# Reading an antibody interface on arsenate reductase

The surface this antibody Fv covers is a patchwork of helices and loops, with charged residues scattered among nonpolar ones. It belongs to arsenate reductase (glutaredoxin) from Bacteroidota.

Target sequence: MKLLVYHNGECSKCRSLTELLQSKGAEVEYKFYLHEPLTTDELKGLLQKLQLPVMDIVRTSEPLFAEQFEGKELNEEGCLQVIIDNPILLQRPIVVYGGKAVIARPAEKVLEIL

Starting heavy and light chains: VH: EVQLVESGGGLVKPGGSLKLSCTASGFTLRTYWMSWVRQTPEKRLEWVAFIQPFESGAYYPDTVKGRFTISRDNAENTLYLQMSSLKSEDTAIYYCARGKASALRYWGLGTTLTVSS VL: DIQMTQSPSSLSASLGGRVTITCKASQDVDYNLAWYQHKPGKGPRLLIHYQNRRIPGIPSRFSGSGSGRDYSFSISNLEPEDVATYYCLQNDQPWSFGAGTKLELK

Predicted structure:
């Protein structure tokens, strides 16, 4: 079964995960989400597999979030739309394996779903 | 003007309980991340809880998980920290702050908890 | 957890001088590094976040730099109001403070 990784090559945690997965001989498909559109359905499916609140997949420490979105009344759909409109705000890396997912920060968290 | 005012600190024996309050003004507490951060007698800063906007989640370090509960009353615009099973290492100045982590721009003046026999 | 090693634990410097404080993280924190100032009887004050972004109203004599695991904070043209304890904070996972650096004037 192939891992799906939501990946940003400029993120050190994403590079660490790539190194770890290569060392394990894992079969991996990458989604470079800054360059490939995210959809609401895709993100909802991701949240279901993560079993996390939507705010946990938002990079709230990113200056863009604090400058434009903090203090707004956002429900789940609103938070997803913020991520779709601003892919830089997606927390990463996210790994999907079958019906499970994890935010691999640190990279070793991927072992929890293998 | 954003203001945060903590209250409810005091002297408690080990094993005791105490509830801290933080009244917010100048903003709607419900729509922000809110945090409790403490300063120990050794002058170290430690986060002890934070809560997501809209009541969607609360988070704790392992040192307090299961003993502390962060909550808010949106009608009173007030944040709470319920503490139980208190230990001497919980002695600290407890700050209420708006935001979390690197976005803690507004802080109260703190309220002091002393846990001592 | 990510450990932050902050150096030095204390500093003594002259008015108008320059000081530098360092923090080393136990793993790469991707610029998720902030600097706080703390004076007794007050809440901490956020100076810099995301490695080098000053909060509005913070003078340019405060600066941050670094990458990966190694970060620095500098104060130039030291003023009496700069007497305080300074803390780094990483917020990559989830967040943790350095032990602090007490700044005093000679």
């Amino acid at each position: 079964m192939k891992l799906l990784v939501y990946h940003n090559g400029e993120c050190s945690k994403c590079r660490s995960l790539t190194e770890l997965l290569q060392s394990k001989g894992a079969e991996v498909e990458y989604k470079f989400y800054l360059h490939e559109p995210l959809t609401t359905d895709e993100l909802k499916g991701l949240l279901q597999k993560l079993q996390l609140p939507v705010m946990d997949i938002v990079r709230t420490s990113e200056p863009l979030f604090a400058e434009q979105f903090e203090g707004k009344e956002l429900n789940e759909e609103g938070c997803l739309q913020v991520i779709i409109d601003n892919p830089i705000l997606l927390q990463r890396p996210i790994v999907v394996y079958g019906g499970k997912a994890v935010i691999a920060r640190p990279a070793e968290k991927v072992l929890e779903i293998l | 003007e954003v203001q945060l005012v903590e209250s409810g600190g005091g002297l408690v024996k080990p094993g005791g309980s105490l509830k801290l309050s933080c009244t917010a003004s100048g903003f709607t507490l419900r729509t922000y991340w809110m945090s409790w951060v403490r300063q120990t007698p050794e002058k170290r800063l430690e986060w002890v809880a934070f809560i997501q906007p809209f009541e969607s989640g609360a988070y704790y370090p392992d040192t307090v998980k299961g003993r502390f509960t962060i909550s808010r009353d949106n009608a009173e615009n007030t944040l709470y920290l319920q503490m139980s099973s208190l230990k001497s290492e919980d002695t600290a100045i407890y700050y209420c702050a708006r935001g979390k982590a690197s976005a803690l721009r507004y802080w109260g003046l703190g309220t002091t908890l002393t846990v001592s026999s | 957890d990510i450990q932050m090693t902050q150096s030095p634990s204390s500093l003594s410097a002259s008015l108008g001088g320059r000081v530098t404080i360092t923090c080393k993280a136990s793993q790469d924190v991707d610029y998720n590094l902030a600097w706080y100032q703390h004076k007794p009887g007050k809440g901490p004050r956020l100076l810099i976040h995301y490695q080098n972004r000053r909060i509005p109203g913070i003078p340019s004599r405060f600066s941050g730099s670094g990458s990966g695991r190694d970060y620095s904070f500098s104060i130039s043209n030291l003023e009496p109001e700069d007497v305080a304890t300074y803390y780094c904070l990483q917020n990559d996972q989830p967040w943790s403070f350095g032990a602090g650096t007490k700044l005093e004037l000679k």

Numbering runs sequentially along each chain, with no antibody scheme. Nothing here is measured in a lab; structures and outcomes alike come from computation.

At the start, the heavy chain lies over target M55, D56, T60 and the E70–E73 loop, while the light chain meets target S12, K13, P63 and R105. Each design adds substitutions to the reference, meaning the best design so far, and replaces it only by doing better.

## Heavy CDR2 and the light-chain loops

In which direction does heavy Q52R + heavy P53L + light Q93E push predicted binding? Upward, and this becomes the reference. Heavy R52 turns glutamine's hydrogen bond with target D56 into a salt bridge, still resting on target M55 and now on target P53 too. Heavy L53 lies against target M55 and F69, where proline only grazed M55. Light E93 forms a salt bridge with target R105, which glutamine hardly reached. Matched charges and fuller packing plausibly help, though no single substitution can take the credit.

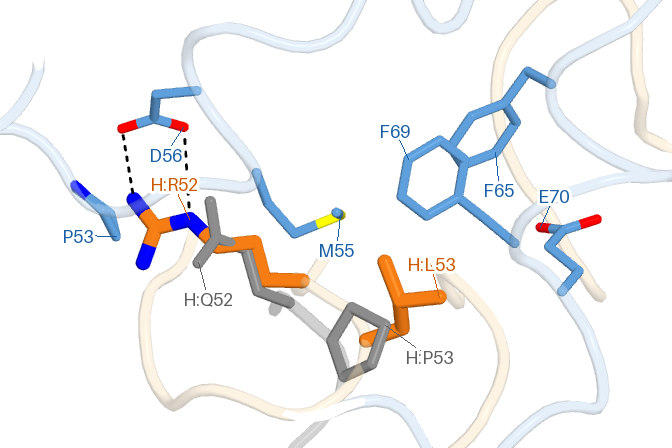
Heavy Q52R + P53L near target M55, D56 and F69, with old side chains gray, new ones orange and target residues blue. Each close-up shows one of several predicted models, with close polar atoms joined by dashes; the description keeps to bonds found in a majority of the models.

Is light D30P + N91Q expected to keep, gain or lose binding? It is likely to lose a great deal, and no reliable binding arrangement emerges. In the reference, light D30 hydrogen-bonds to target S12, including its backbone, and light N91 rests on target S61. Proline has no polar side chain to replace aspartate's, although the longer glutamine may also contribute.

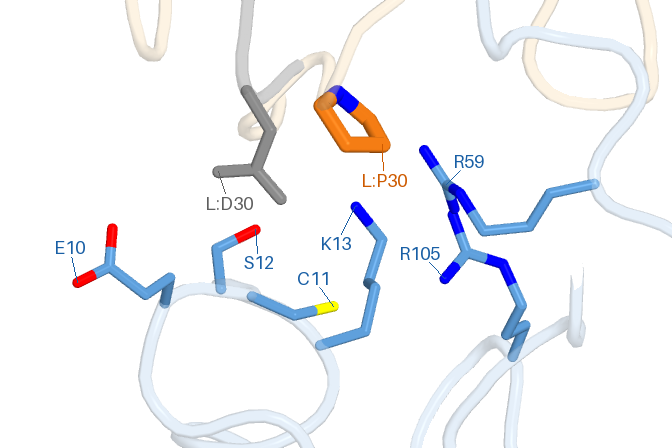
Light D30P laid onto the earlier design's pose, near target S12 and K13.

## Heavy CDR1 at the E70–G71 loop

Should I prioritize heavy Y32K? No, predicted binding falls sharply. The tyrosine lies against target E70 and G71, whereas the lysine variant cannot be placed with confidence. A positive charge beside glutamate looks attractive, but a flexible chain may be a poor substitute for a flat ring.

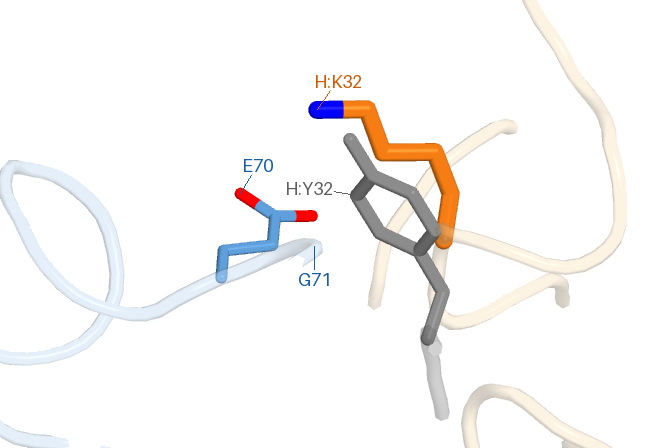
Heavy Y32K beside target E70 and G71.

Gain, loss or no change from heavy Y32H? Essentially no change is predicted, so tyrosine stays. Histidine gives up the contact with target G71 but still lies against E70. Together with the lysine result, this suggests that having a ring matters more than its size.

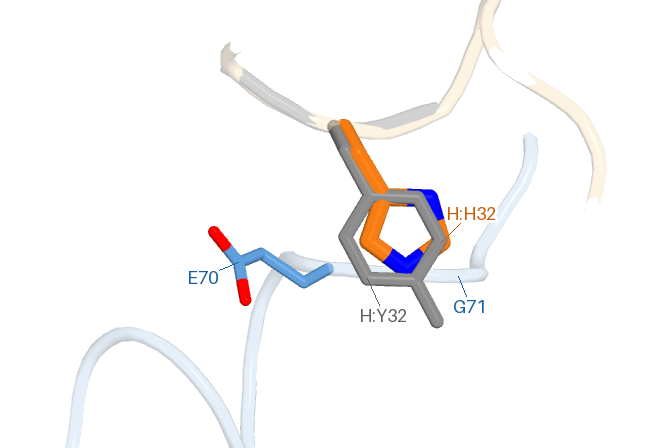
Heavy Y32H beside target E70 and G71.

## Charged contacts and their neighbors

Which way does heavy R52G + heavy F54R + light D92N move modelled binding? Steeply downward, leaving the complex unresolved. The design removes the salt bridges from heavy R52 to target D56 and from light D92 to target K13 and R105. It also puts arginine where phenylalanine covers target K72, E73 and L74, potentially setting like charges together. Any of these could be costly.

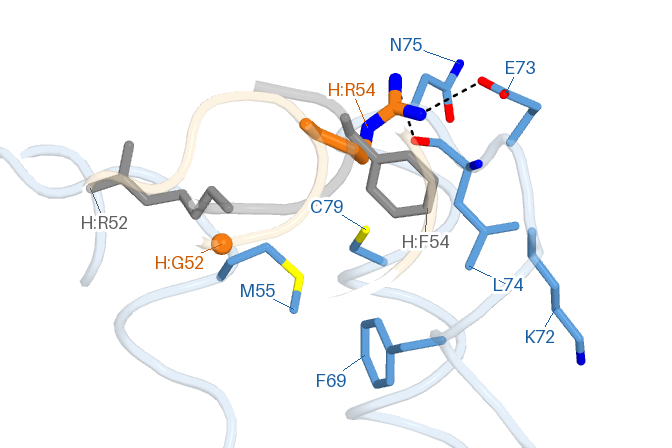
Heavy R52G + F54R near target M55, K72, E73 and L74.

Would light D28N + R53G be expected to keep, gain or lose binding? A large loss is likely, with no dependable placement on the target. Light D28 rests on target S12 and bonds to K13 through its own backbone, which asparagine could also do. Light R53 only brushes target P63. These contacts do not explain so large a drop.

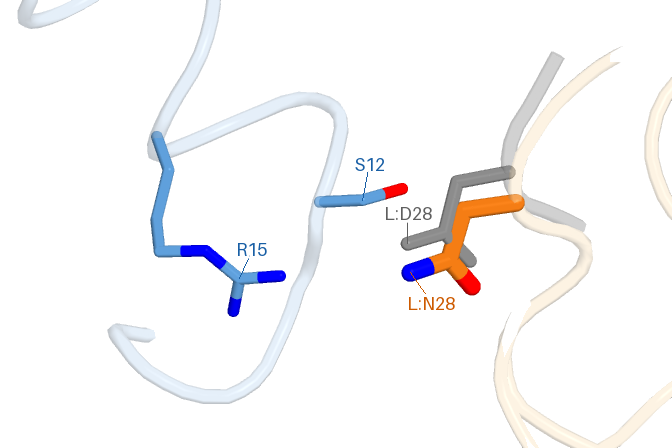
Light D28N near target S12 and R15.

Is heavy L53I + heavy G99L + light R53D worth prioritizing? No, expected binding drops far, and the docking becomes uncertain. Isoleucine branches closer to the backbone than leucine, which may alter the fit against target M55 and F69. Heavy G99 skims target E70 and may have little room to grow, while light R53D reverses a charge near target P63. Their effects cannot be separated.

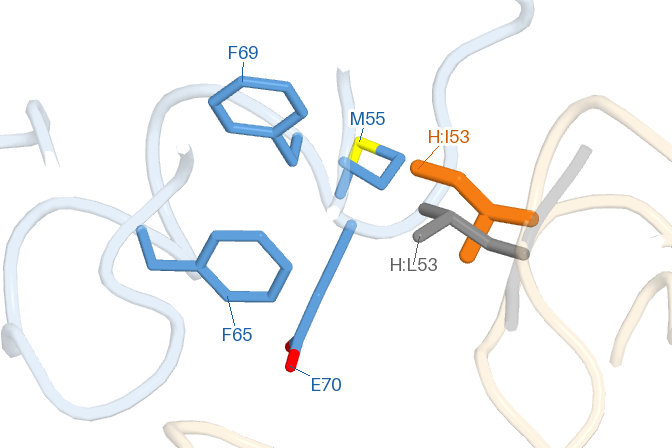
Heavy L53I near target M55, F65, F69 and E70.

Does light D30N bring a gain, a loss or no change? A predicted loss. Asparagine keeps the hydrogen bonds to target S12 but no longer sits snugly against it, and the backbone bond from light D28 to target K13 disappears. Aspartate's charge may help hold this loop beside the lysine.

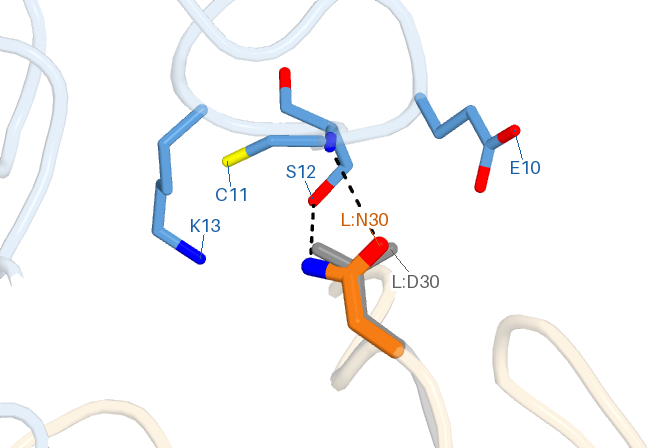
Light D30N near target C11, S12 and K13.

## Heavy CDR3 and CDR2

In which direction does heavy A101G push computed binding? Upward, so it joins the reference. Neither residue makes a lasting contact with the target, which leaves the gain unexplained by contacts. Glycine might let the loop bend more comfortably next to heavy K100.

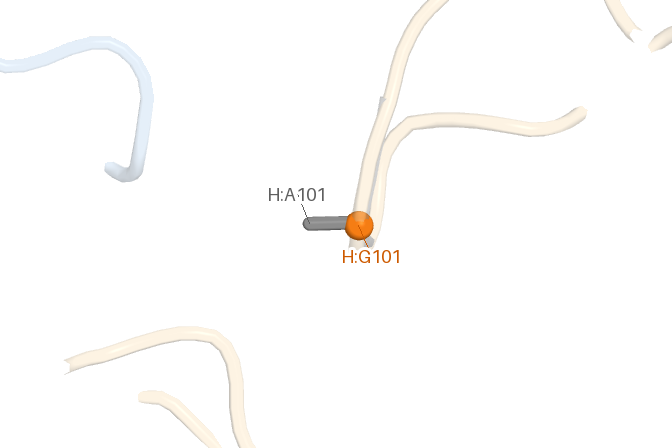
Heavy A101G, with no target residue close enough to be drawn.

Is heavy F54L + G57T expected to keep, gain or lose binding? It is likely to gain, and both substitutions carry forward. Phenylalanine spreads over target M55, K72, E73, L74 and C79; leucine touches only E73 and L74. Position 57 stays clear of the target either way.

Elsewhere, heavy W33 gains a backbone hydrogen bond to target E70, and heavy L53 settles against that same residue. Hydrogen bonds from heavy Y59 to target D56 and from light N32 to target S61 disappear, as does heavy K100's packing on target T60. The benefit may come from this reseating, but neither substitution is isolated.

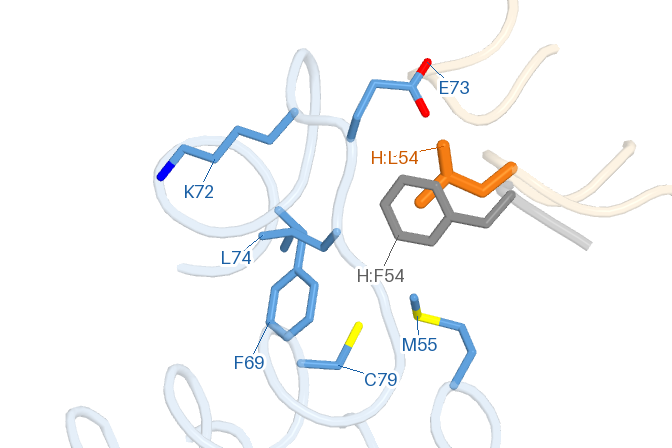
Heavy F54L near target M55, K72, E73, L74 and C79.

Should heavy E55W + light Y50N be a priority? No, predicted binding falls a long way. Tryptophan reaches target V54, N75, E76 and C79, where glutamate had no stable contact, and light N50 still touches target P63. Heavy W33 gains contact with target M55, heavy R52 with target P53, and heavy Y59 with target D56, but heavy W33 and L53 lose their hold on target E70. The new contacts may come at the expense of a better fit.

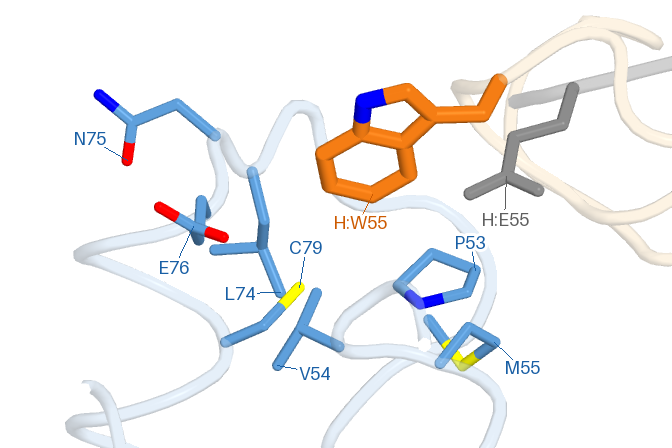
Heavy E55W near target V54, N75, E76 and C79.

## The CDR1 loops and adjoining CDR2 positions

Gain, loss or no change from light D30E? A loss is predicted. Glutamate retains the contacts with target S12 and adds a hydrogen bond to the backbone of target K13, plus salt bridges to target R59 and R92. The contacts therefore do not account for the outcome. Since asparagine also does worse, this position may need both aspartate's charge and its short reach.

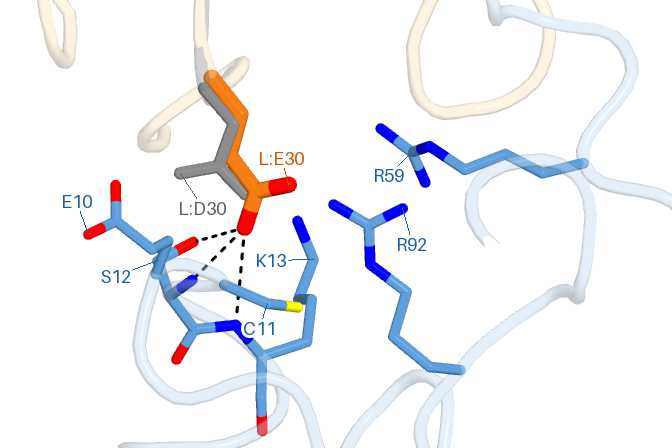
Light D30E near target S12, K13, R59 and R92.

Where does heavy T31D + W33D send modelled binding? Far downward, with no convincing complex. Heavy T31 lies along target G71–E73, its backbone bonded to that of G71. Heavy W33 covers target T60 and F65 and bonds through its backbone to E70. The aspartates remove a broad ring and bring negative charge toward target E70 and E73, both plausible penalties.

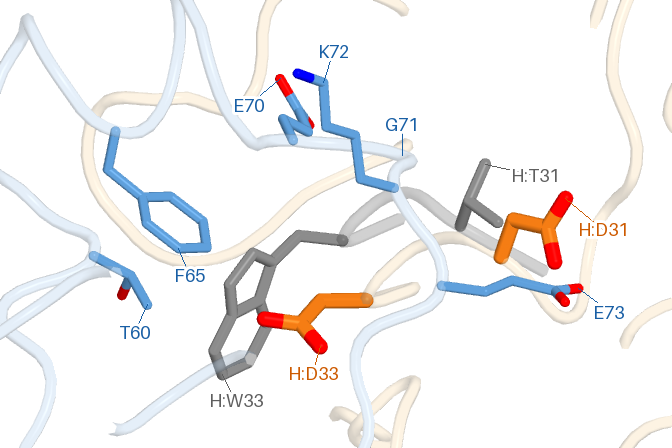
Heavy T31D + W33D near target T60, F65 and the E70–E73 loop.

Is heavy R52K + heavy L53P + light N32Q likely to keep, gain or lose binding? It is predicted to lose heavily. Lysine preserves the contact with target M55 and the salt bridge to D56. Light Q32 hydrogen-bonds to target R59 and S61, which asparagine scarcely reached. Proline, however, gives up leucine's packing against target M55 and E70, making it a natural but unproven suspect.

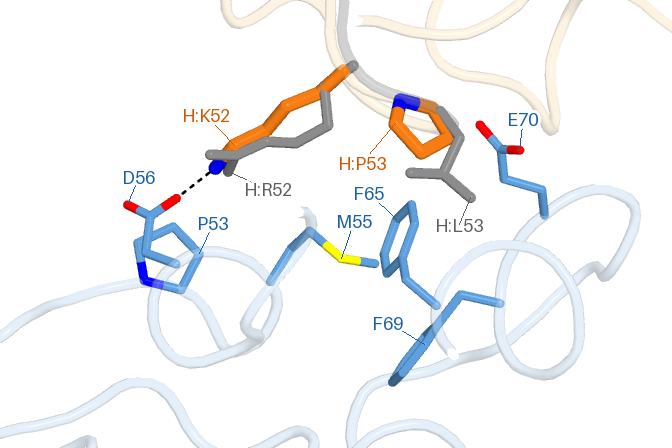
Heavy R52K + L53P near target M55, D56 and E70.

Should I prioritize heavy T31L? There is no particular reason to: predicted binding is about unchanged, and threonine stays. Leucine keeps the backbone bond to target G71 and the packing along G71–E73, although heavy L54 loses touch with target E73. A contact anchored by the backbone can plausibly accommodate either side chain.

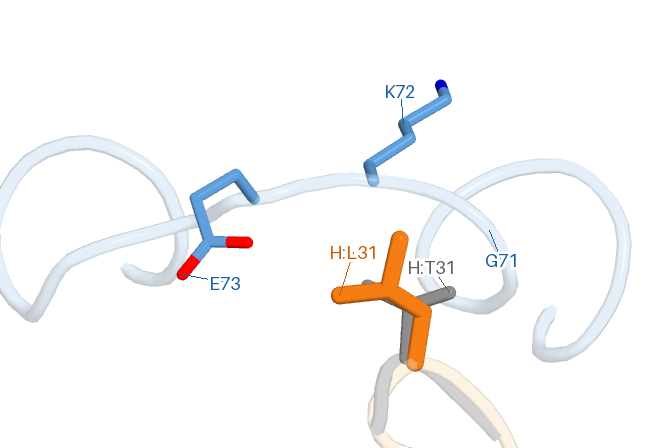
Heavy T31L beside target G71, K72 and E73.

Does heavy Y32L + heavy R52T + light N32R give a gain, a loss or no change? A large predicted loss, with the antibody sitting differently. Heavy L32 no longer holds target E70 and G71, and heavy T52 lets go of target M55 and D56. Light R32 moves from asparagine's place near target R59 and S61 to hydrogen-bond with S12, pressing its positive charge against target K13. Lost anchors and repulsion may both contribute.

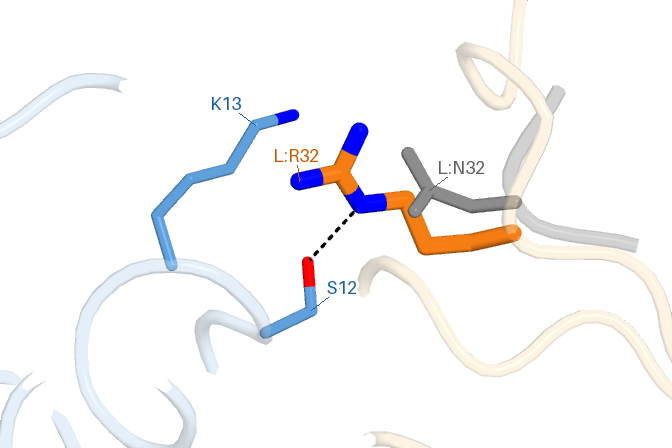
Light N32R near target S12 and K13, with the old binder laid onto the new pose.

In which direction does heavy E55T + light Q51A push predicted binding? Sharply downward. Neither position has a persistent target contact before or after, so direct interactions offer no explanation. An effect on loop shape or overall charge is possible.

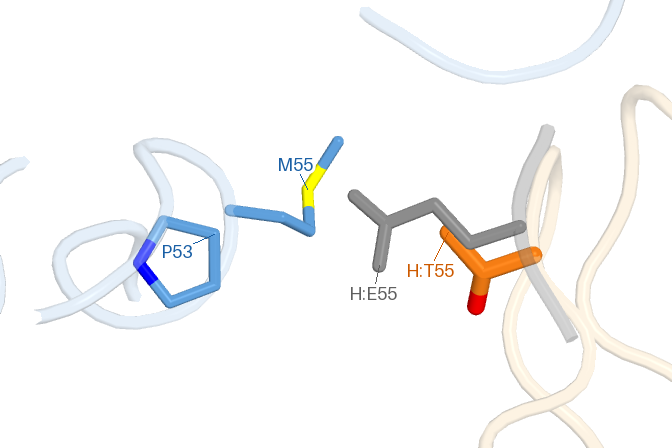
Heavy E55T near target P53 and M55.

Is light D28A expected to keep, gain or lose binding? It is likely to keep about the same, so the reference stands. Alanine only grazes target S12 and K13, giving up the packing and backbone bond. Meanwhile, light N32 gains a hydrogen bond to target S61 and light E93 rests on target K13, which may compensate.

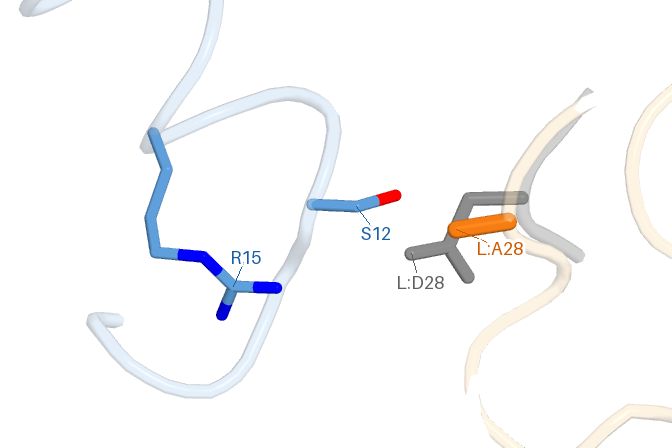
Light D28A near target S12 and R15.

## What this surface wants

The best design carries heavy Q52R + P53L + F54L + G57T + A101G and light Q93E. Its predicted binding is far better than the starting design's, though confidence in the modelled interface is only moderate.

Final heavy and light chains: VH: EVQLVESGGGLVKPGGSLKLSCTASGFTLRTYWMSWVRQTPEKRLEWVAFIRLLESTAYYPDTVKGRFTISRDNAENTLYLQMSSLKSEDTAIYYCARGKGSALRYWGLGTTLTVSS VL: DIQMTQSPSSLSASLGGRVTITCKASQDVDYNLAWYQHKPGKGPRLLIHYQNRRIPGIPSRFSGSGSGRDYSFSISNLEPEDVATYYCLQNDEPWSFGAGTKLELK

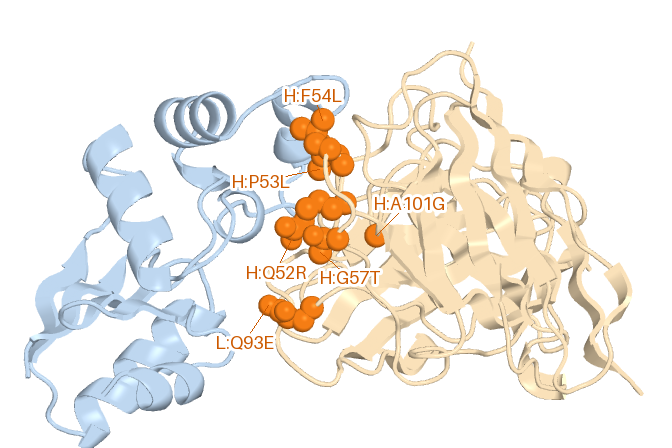
The whole final complex, with the target pale blue, the binder pale orange and side chains that differ from the start as orange spheres.

The predictions favor complementary charges: heavy R52 at target D56, heavy R30 at target E73, light D92 at target K13 and R105, and light E93 at target R105. At light 30, facing target S12, they favor aspartate over both asparagine and glutamate.

For packing, they favor a ring at heavy 32 against target E70, either tyrosine or histidine. The best model also places heavy W33 over target T60 and F65, heavy L53 against target M55 and E70, and heavy L54 against target E73 and L74, though none of these is tested alone. Heavy K100 hydrogen-bonds to target T60, and light H49 and Y50 cover target P63. Glycine is preferred to alanine at heavy 101, while heavy 31 tolerates leucine and light 28 tolerates alanine.

The predictions argue against lysine at heavy 32. From combined substitutions, they also suggest caution about adding acids beside target E70 and E73, putting arginine beside target K13, or replacing heavy E55 or light R53. On this surface, extra contacts alone do not promise better predicted binding.